Designing a minibinder against a HotDog domain

The target is a HotDog ACOT-type domain-containing protein from Flavobacteriales, possibly represented here by a single domain. The site spans a helix face, neighboring strands and nearby loops, and the binder is a 67-residue miniprotein. All structures and binding outcomes below come from computer prediction, not experiment.

Target sequence: MHVASPQIDPRIRPTSRFSFTVFPDSLNYAGTLFGGKLLAEMDLAASNAARKLLYKTPCDGLVTVHLSEVNFKSPGMLGDIVEIACTVNELGRTSITVDTRVTKESREGVCGLICTARFVFVALQNGKPFAHNLAESLS

Starting binder: MPLVEFEYKNYRVKAYDAAEAFGAPSAGSGSYILIITPKDGSKINLSDDDLKEIVEEFFEKYKEKFS

Here is the predicted structure of the unmutated complex.
């Protein structure tokens, strides 16, 4: 007997896309996009994707539980337009997992993958983990 | 520097103010980021219940330290 795992219906997988240009104040000493800046933008983008699912629930907060899954492929460079694409891929009872994909386009029109990362959030109500039950509320 | 640090099973958990951890204004993910690392180099294998318990312990430790 095959036990089916819960799967997110593609119609309920909110995506968020954020873009920004790499300016000089975003560079480290090696002349590439500062990693802390990038991670902050990724956390924001991923949290917004999660928040869209929680908008009509009693949830009043999120905690980022960062698991070590950041995979860098290439650096961001001055003048690149960076896009962060976020997809909600898993729903726990209190948790929401968001996969992020960061791409760039140079001023010459050359595209590339900067990194991918997986963010896990725990939904809160009144400072406690909140069982959102989003996977179970969908039929 | 982490707000609190504790162990959960074979993991070390460090909780940070999000703005301080990234060196930038934290957006809307909330004020905290928890960094969880295995102490023995193993792959992270945490259930939803584990994550719930970790967050609960974070708030308990935070309250004890800063109340």
């Amino acid at each position: 007997m095959h036990v089916a795992s819960p799967q997110i219906d593609p119609r309920i997988r909110p995506t968020s896309r954020f873009s920004f240009t790499v300016f000089p104040d975003s560079l480290n000493y090696a002349g590439t996009l500062f990693g802390g800046k990038l991670l902050a933008e990724m956390d924001l983008a991923a949290s917004n994707a999660a928040r869209k699912l929680l908008y009509k629930t009693p949830c009043d907060g999120l905690v980022t539980v960062h698991l070590s899954e950041v995979n860098f492929k290439s650096p961001g460079m001055l003048g690149d337009i960076v896009e962060i694409a976020c997809t909600v891929n898993e729903l726990g009872r209190t948790s929401i997992t968001v996969d992020t994909r960061v791409t760039k386009e140079s001023r010459e029109g050359v595209c590339g993958l900067i990194c991918t990362a997986r963010f896990v959030f725990v939904a809160l109500q009144n400072g406690k983990p909140f069982a959102h039950n989003l996977a179970e509320s969908l039929s | 520097m982490p707000l609190v640090e504790f162990e959960y099973k074979n993991y070390r958990v460090k909780a940070y103010d999000a703005a301080e951890a990234f060196g930038a204004p934290s957006a809307g993910s909330g004020s905290y980021i928890l960094i969880i690392t295995p102490k023995d180099g193993s792959k992270i294998n945490l259930s939803d219940d584990d994550l719930k318990e970790i967050v609960e312990e974070f708030f308990e430790k935070y309250k004890e330290k800063f109340s």

The target's helix presents Leu39, Ala40, Asp43 and Leu44, one strand runs from Leu62 to His66, and the loops carry Arg93 and Pro129. The binder meets them with its two helices, its third strand and its loops. Each round mutates the running best, initially the starting binder, and is compared with it.

Round 1. Problem: Is G28Q+L34M predicted to strengthen or weaken binding? Solution: Predicted to weaken it, so the pair is dropped. Binder loop residue Gly28 has a backbone hydrogen bond to target Arg51, which Gln28 lacks. On the binder's third strand, Leu34 pairs its backbone with target Thr64 and His66; Met34 keeps the Thr64 bond and a contact with target Val65. Binder Ile35 and Ile44 also lose contacts, suggesting a loosened strand pairing.

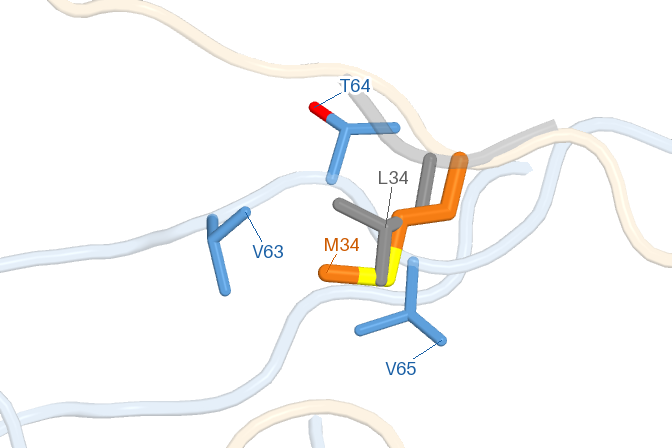
L34M beside target Val63, Thr64 and Val65, with the old side chain gray, the new one orange and target residues blue. Only one of the repeated predictions is pictured each time, with dashes for its possible hydrogen bonds; only those that persist from model to model count as bonds in the text.

Round 2. Problem: Is F22W+V55K harmful or helpful? Solution: Very harmful, the prediction suggests, and it is discarded. Phe22, in the binder's first helix, rests on target Leu39, Ala40 and Asp43, while Val55, in its second, meets target Val122 and Pro129. The variant cannot be placed reliably on the target. Tryptophan may be too bulky, or lysine's charge may be unwelcome on a nonpolar patch.

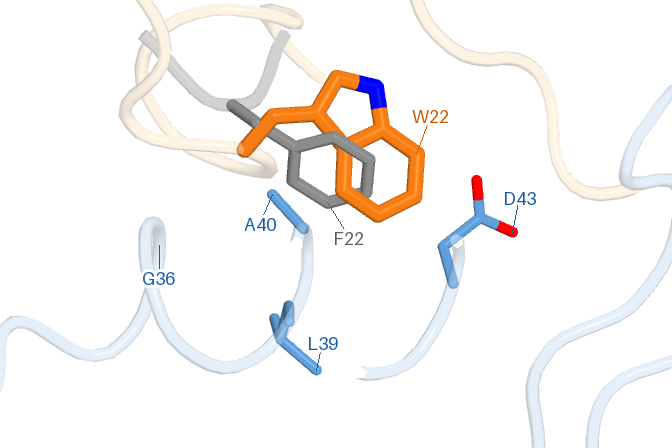
F22W with target Gly36, Leu39, Ala40 and Asp43.

Round 3. Problem: Does the G28P variant gain or lose predicted affinity? Solution: Neither; it is about unchanged, and the running best stands. Binder Pro28 gives up glycine's backbone bond to target Arg51 and finds no lasting replacement. That bond therefore seems dispensable, and its loss is unlikely to explain round 1.

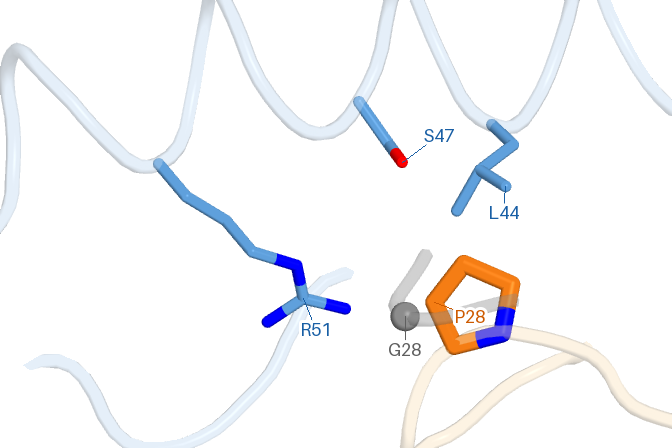
G28P with target Leu44, Ser47 and Arg51.

Round 4. Problem: Would L46V+K52Q be expected to make this a weaker binder? Solution: Not weaker, just about equivalent, so it is not adopted. Binder loop residue Leu46 only grazes target Leu67, and valine lets go. In the second helix, Gln52 keeps lysine's contact with target Pro129 and hydrogen-bonds to target Arg93. Binder Leu34 also reaches target Val63, among other additions, yet the extra contacts bring no clear benefit.

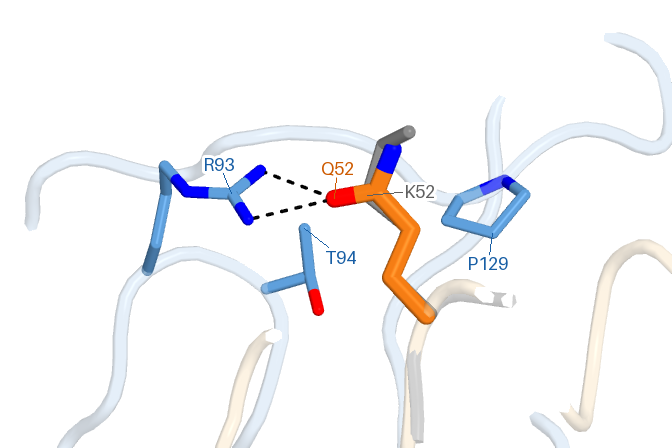
K52Q with target Arg93, Thr94 and Pro129.

Round 5. Problem: Is F22K+S29M+D49Q+L51Q predicted to strengthen or weaken binding? Solution: Predicted to weaken it greatly, and the set is rejected. No dependable binding arrangement emerges. The mutations replace the binder's Phe22 ring with a charge, remove Ser29's hydroxyl, which bonds to target Asp43, neutralize Asp49, which pairs with target Arg93, and make Leu51 polar beside target valines. Any of these could contribute.

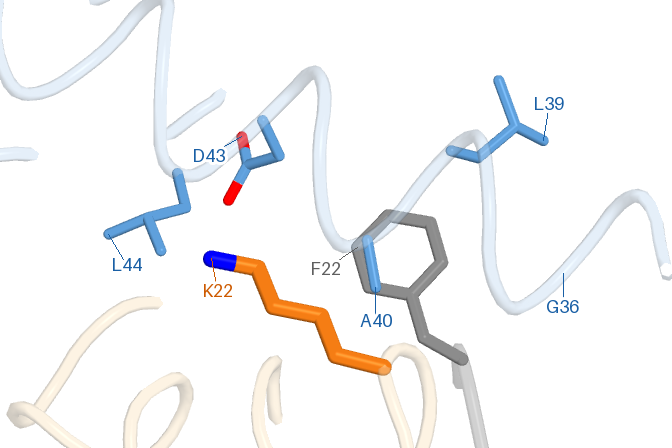
F22K, laid onto the earlier design's pose, with target Gly36, Leu39, Ala40, Asp43 and Leu44.

Round 6. Problem: Is I33V harmful or helpful? Solution: Helpful, according to the prediction, and it becomes the running best. On the binder's third strand, valine lies against target Thr64 just as isoleucine does, and neighboring Leu34 now reaches target Val63. The smaller branched side chain may let the strands sit more comfortably. However, the same Val63 contact appears in round 4 without benefit, so contacts alone do not explain the gain.

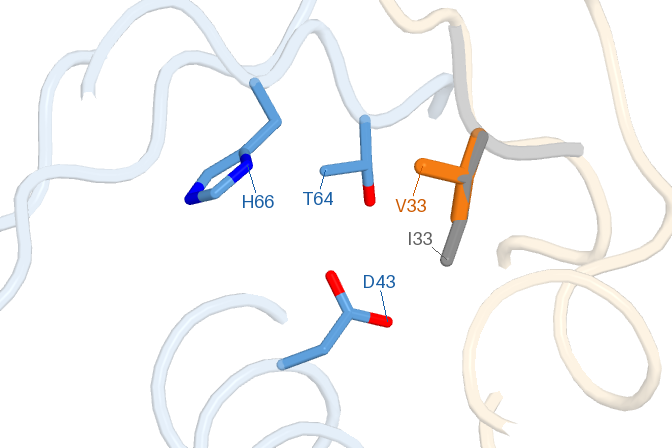
I33V with target Asp43, Thr64 and His66.

Round 7. Problem: Does I44F+K52A gain or lose predicted affinity? Solution: It gains, and both mutations are carried forward. Binder loop residue Ile44 touches target Leu67, whereas Phe44 meets target His66; binder Ile36 also leaves Leu67. Ala52 retains lysine's contact with target Pro129. An aromatic partner may suit the histidine, and removing a positive charge near target Arg93 may help, but the two effects cannot be separated.

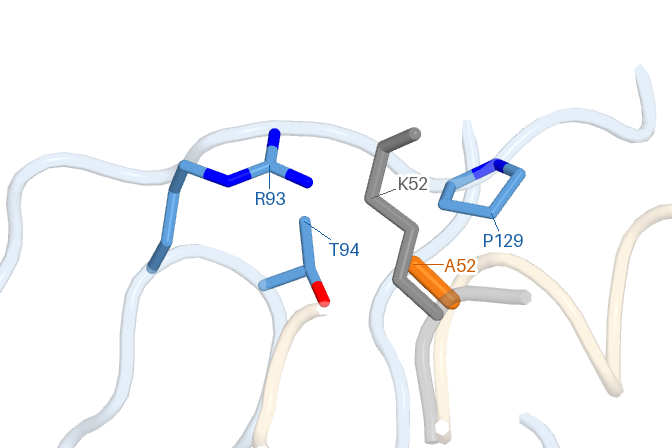
K52A with target Arg93, Thr94 and Pro129.

Round 8. Problem: Would L34F+L51Q be expected to make this a weaker binder? Solution: Yes, much weaker, so it is set aside. Binder Phe34 keeps leucine's backbone bond to target Thr64 and touches target Val63 and Val65. Gln51, in the second helix, still meets Val65, and binder Glu56 and Glu60 gain salt bridges to target Lys128. These contacts do not explain the drop; a crowded ring or a buried polar amide might.

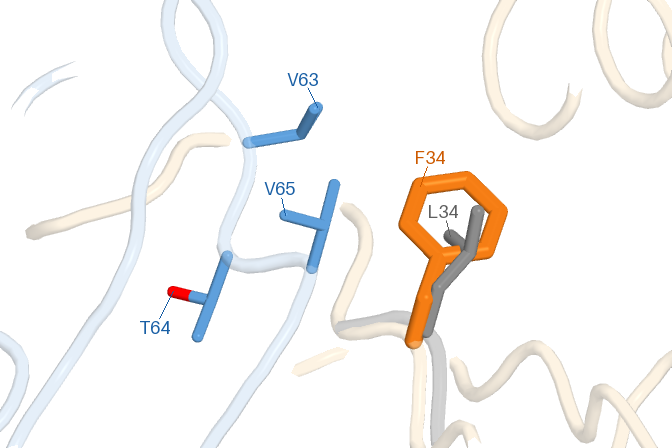
L34F with target Val63, Thr64 and Val65.

Round 9. Problem: Is Y32A+S47P+D48R+V55K predicted to strengthen or weaken binding? Solution: Predicted to weaken it severely, and nothing is kept. The variant's position on the target is too uncertain to read. In the running best, binder Tyr32 pairs its backbone with target Thr64, Ser47 stays clear of the target, Asp48 hydrogen-bonds to target Arg93 through Ser95, and Val55 sits among nonpolar residues. Reversing the charge at 48 and introducing one at 55 are plausible causes, though neither is isolated.

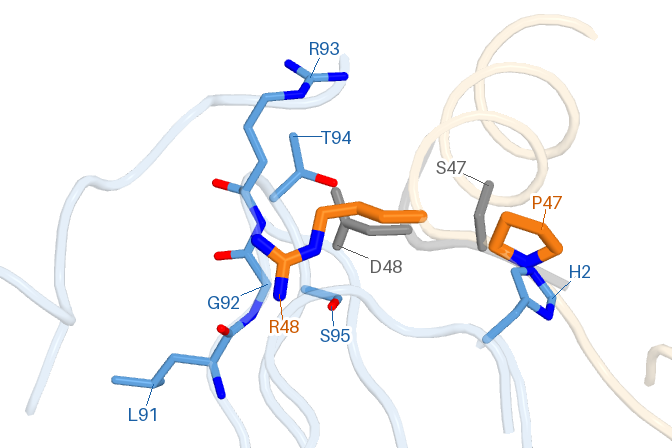
D48R and S47P, laid onto the earlier design's pose, with target His2, Leu91, Gly92, Arg93, Thr94 and Ser95.

Round 10. Problem: Is F22M+D50T harmful or helpful? Solution: Very harmful, by prediction, so the running best stays. Binder Met22 touches the same target residues as phenylalanine: Leu39, Ala40 and Asp43. Position 50, in the binder's second helix, has no persistent target contact either way. The contacts leave the loss unexplained. Flexible methionine may fill the space less well than a flat ring, or threonine may destabilize the helix.

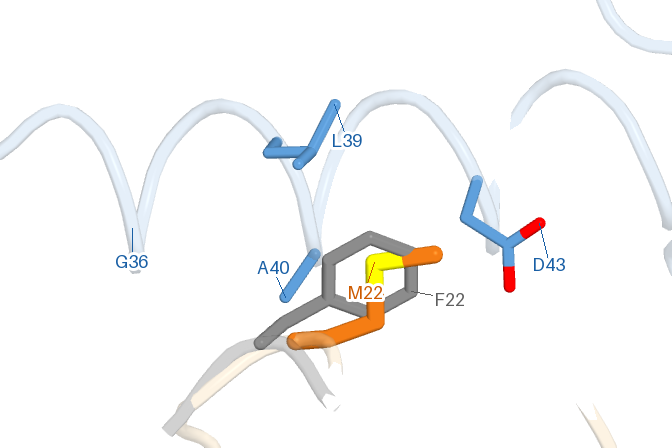
F22M with target Gly36, Leu39, Ala40 and Asp43.

Round 11. Problem: Does D48N gain or lose predicted affinity? Solution: It loses a great deal and is rejected. At the start of the binder's second helix, Asp48 hydrogen-bonds to the backbone of target Arg93, Thr94 and Ser95, and to the Ser95 side chain. Asparagine keeps the side-chain bond but loses the backbone ones, and new bonds from binder Gly28 and Ser29 do not compensate. Since the two residues are similar in size, this target loop probably needs a carboxylate to accept bonds from its backbone NH groups.

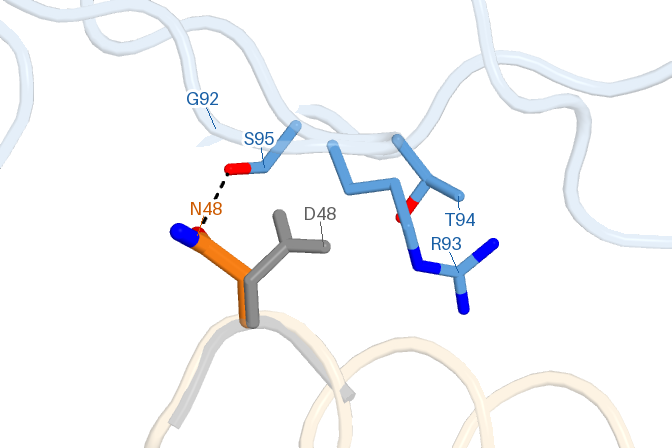
D48N with target Gly92, Arg93, Thr94 and Ser95.

Round 12. Problem: Would G28P+S31R be expected to make this a weaker binder? Solution: Not weaker; stronger, in fact, and it becomes the running best. In the binder's loop, Gly28 by now has no stable contact, while Pro28 leans on target Leu44. Ser31 only brushes target Arg51 and Leu62; Arg31 forms a salt bridge with target Asp43 and a hydrogen bond to target Thr64, apparently tolerating the like charge of Arg51. Proline's neutral result in round 3 hints at arginine, but that was a different background.

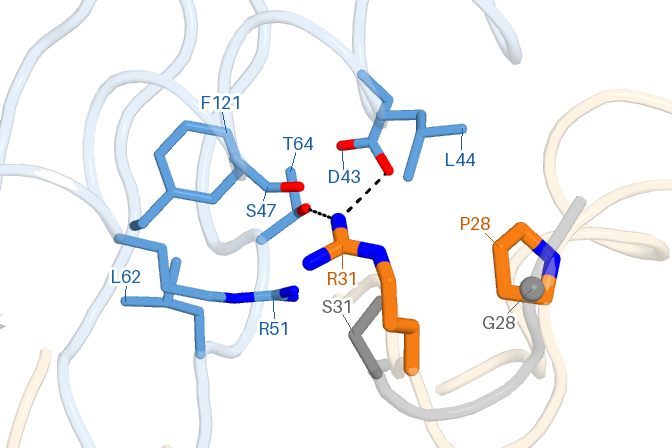
S31R and G28P with target Asp43, Leu44, Ser47, Arg51, Leu62, Thr64 and Phe121.

Round 13. Problem: Is D17T+A18H+A24V+T37E predicted to strengthen or weaken binding? Solution: Predicted to strengthen it, and all four are carried forward. In the binder's first helix, Ala18 makes no lasting contact, but His18 lies against target Ala40, Asp43 and Leu44 and hydrogen-bonds to Asp43. Loop residue Val24 turns alanine's glancing touch into firmer contact with target Lys37 and Ala40. Binder strand positions 17 and 37 remain off the interface. Fuller coverage of the target helix probably helps, though no single mutation can be credited.

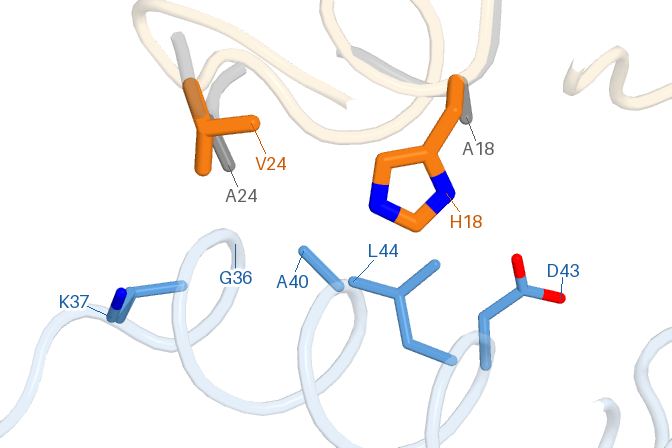
A24V and A18H with target Gly36, Lys37, Ala40, Asp43 and Leu44.

Round 14. Problem: Is F22L+V55T harmful or helpful? Solution: Very harmful, it appears from the prediction, and it is dropped. Binder Leu22 keeps phenylalanine's three partners on the target helix. Thr55 still meets target Val122 and Pro129 but loses valine's contact with target Val63. Threonine resembles valine in shape, so its hydroxyl may be a poor match for this nonpolar patch; losing the ring at 22 could matter just as much.

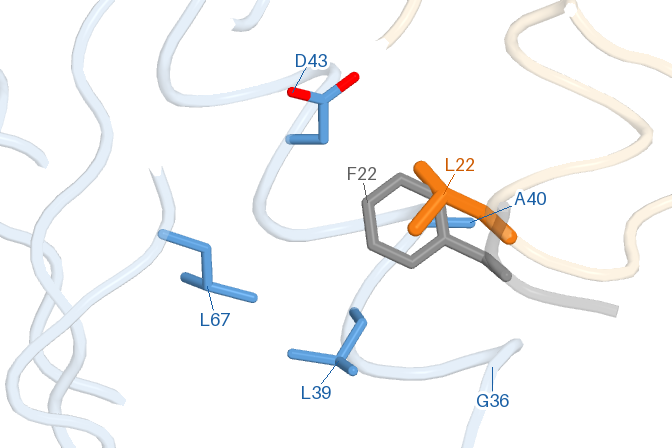
F22L with target Gly36, Leu39, Ala40, Asp43 and Leu67.

Round 15. Problem: Does D49S gain or lose predicted affinity? Solution: Neither; it stays about level, and the running best keeps aspartate. Binder Ser49 gives up the salt bridge to target Arg93 and makes no replacement contact. That charge pair seems to contribute little, perhaps because water competes for it, in contrast to the bonds made by neighboring Asp48.

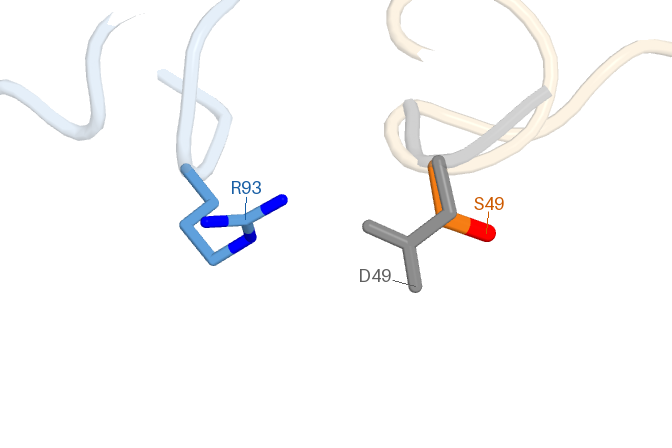
D49S with target Arg93.

Round 16. Problem: Would D48L+E56D be expected to make this a weaker binder? Solution: Yes, far weaker, and it is discarded. Binder Leu48 loses all of aspartate's hydrogen bonds to the target loop and touches target Glu90 instead. In the same helix, Asp56 preserves glutamate's salt bridge to target Lys128 and contact with target Pro129. Binder Leu34 also loses target Val63. Given round 11, the missing carboxylate at 48 is the likeliest cause.

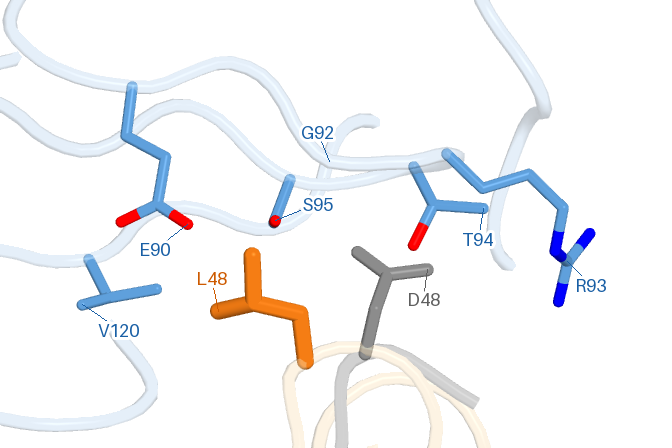
D48L with target Glu90, Gly92, Arg93, Thr94, Ser95 and Val120.

The overall best is the round 13 design, carrying D17T+A18H+A24V+G28P+S31R+I33V+T37E+I44F+K52A. It is predicted to bind far better than the starting binder, and its interface is modelled with confidence.

Final binder: MPLVEFEYKNYRVKAYTHAEAFGVPSAPSGRYVLIIEPKDGSKFNLSDDDLAEIVEEFFEKYKEKFS

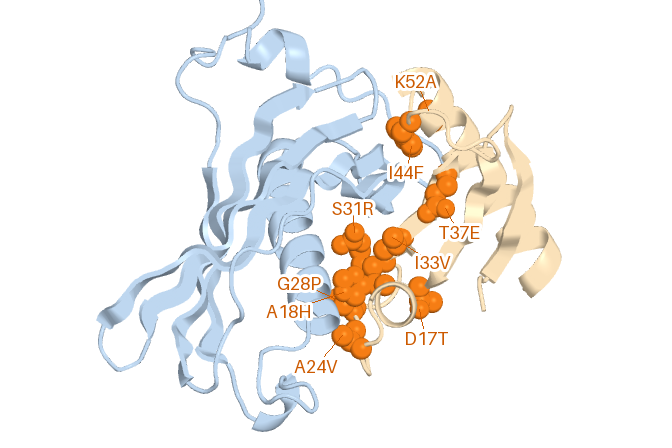
The final complex, with the target pale blue, the binder pale orange and side chains that differ from the start shown as orange spheres.

What does this target want from a binder? Most clearly, the predictions favor aspartate at binder position 48, bonded to the backbone of target Arg93 through Ser95; even asparagine is a poor substitute. The salt bridge from binder Asp49 looks optional.

Along the target helix, they favor binder Phe22 over Leu39, Ala40 and Asp43, flanked by nonpolar Val24 and Pro28, with His18 and Arg31 as polar partners for target Asp43. Along the target strand, they favor backbone pairing from binder Tyr32 and Leu34 to Thr64, a compact valine at 33, and Phe44 beside target His66. The nonpolar patch of target Val63, Val65, Val122 and Pro129 appears best served by binder Leu34, Leu51 and Val55, with alanine sufficient at 52.

The predictions argue against losing the carboxylate at 48, replacing Phe22 or Leu34, and putting polar or charged side chains at 51 or 55. Apart from Asp48 and Val33, these preferences rest on mutations made in combination, so they are less certain.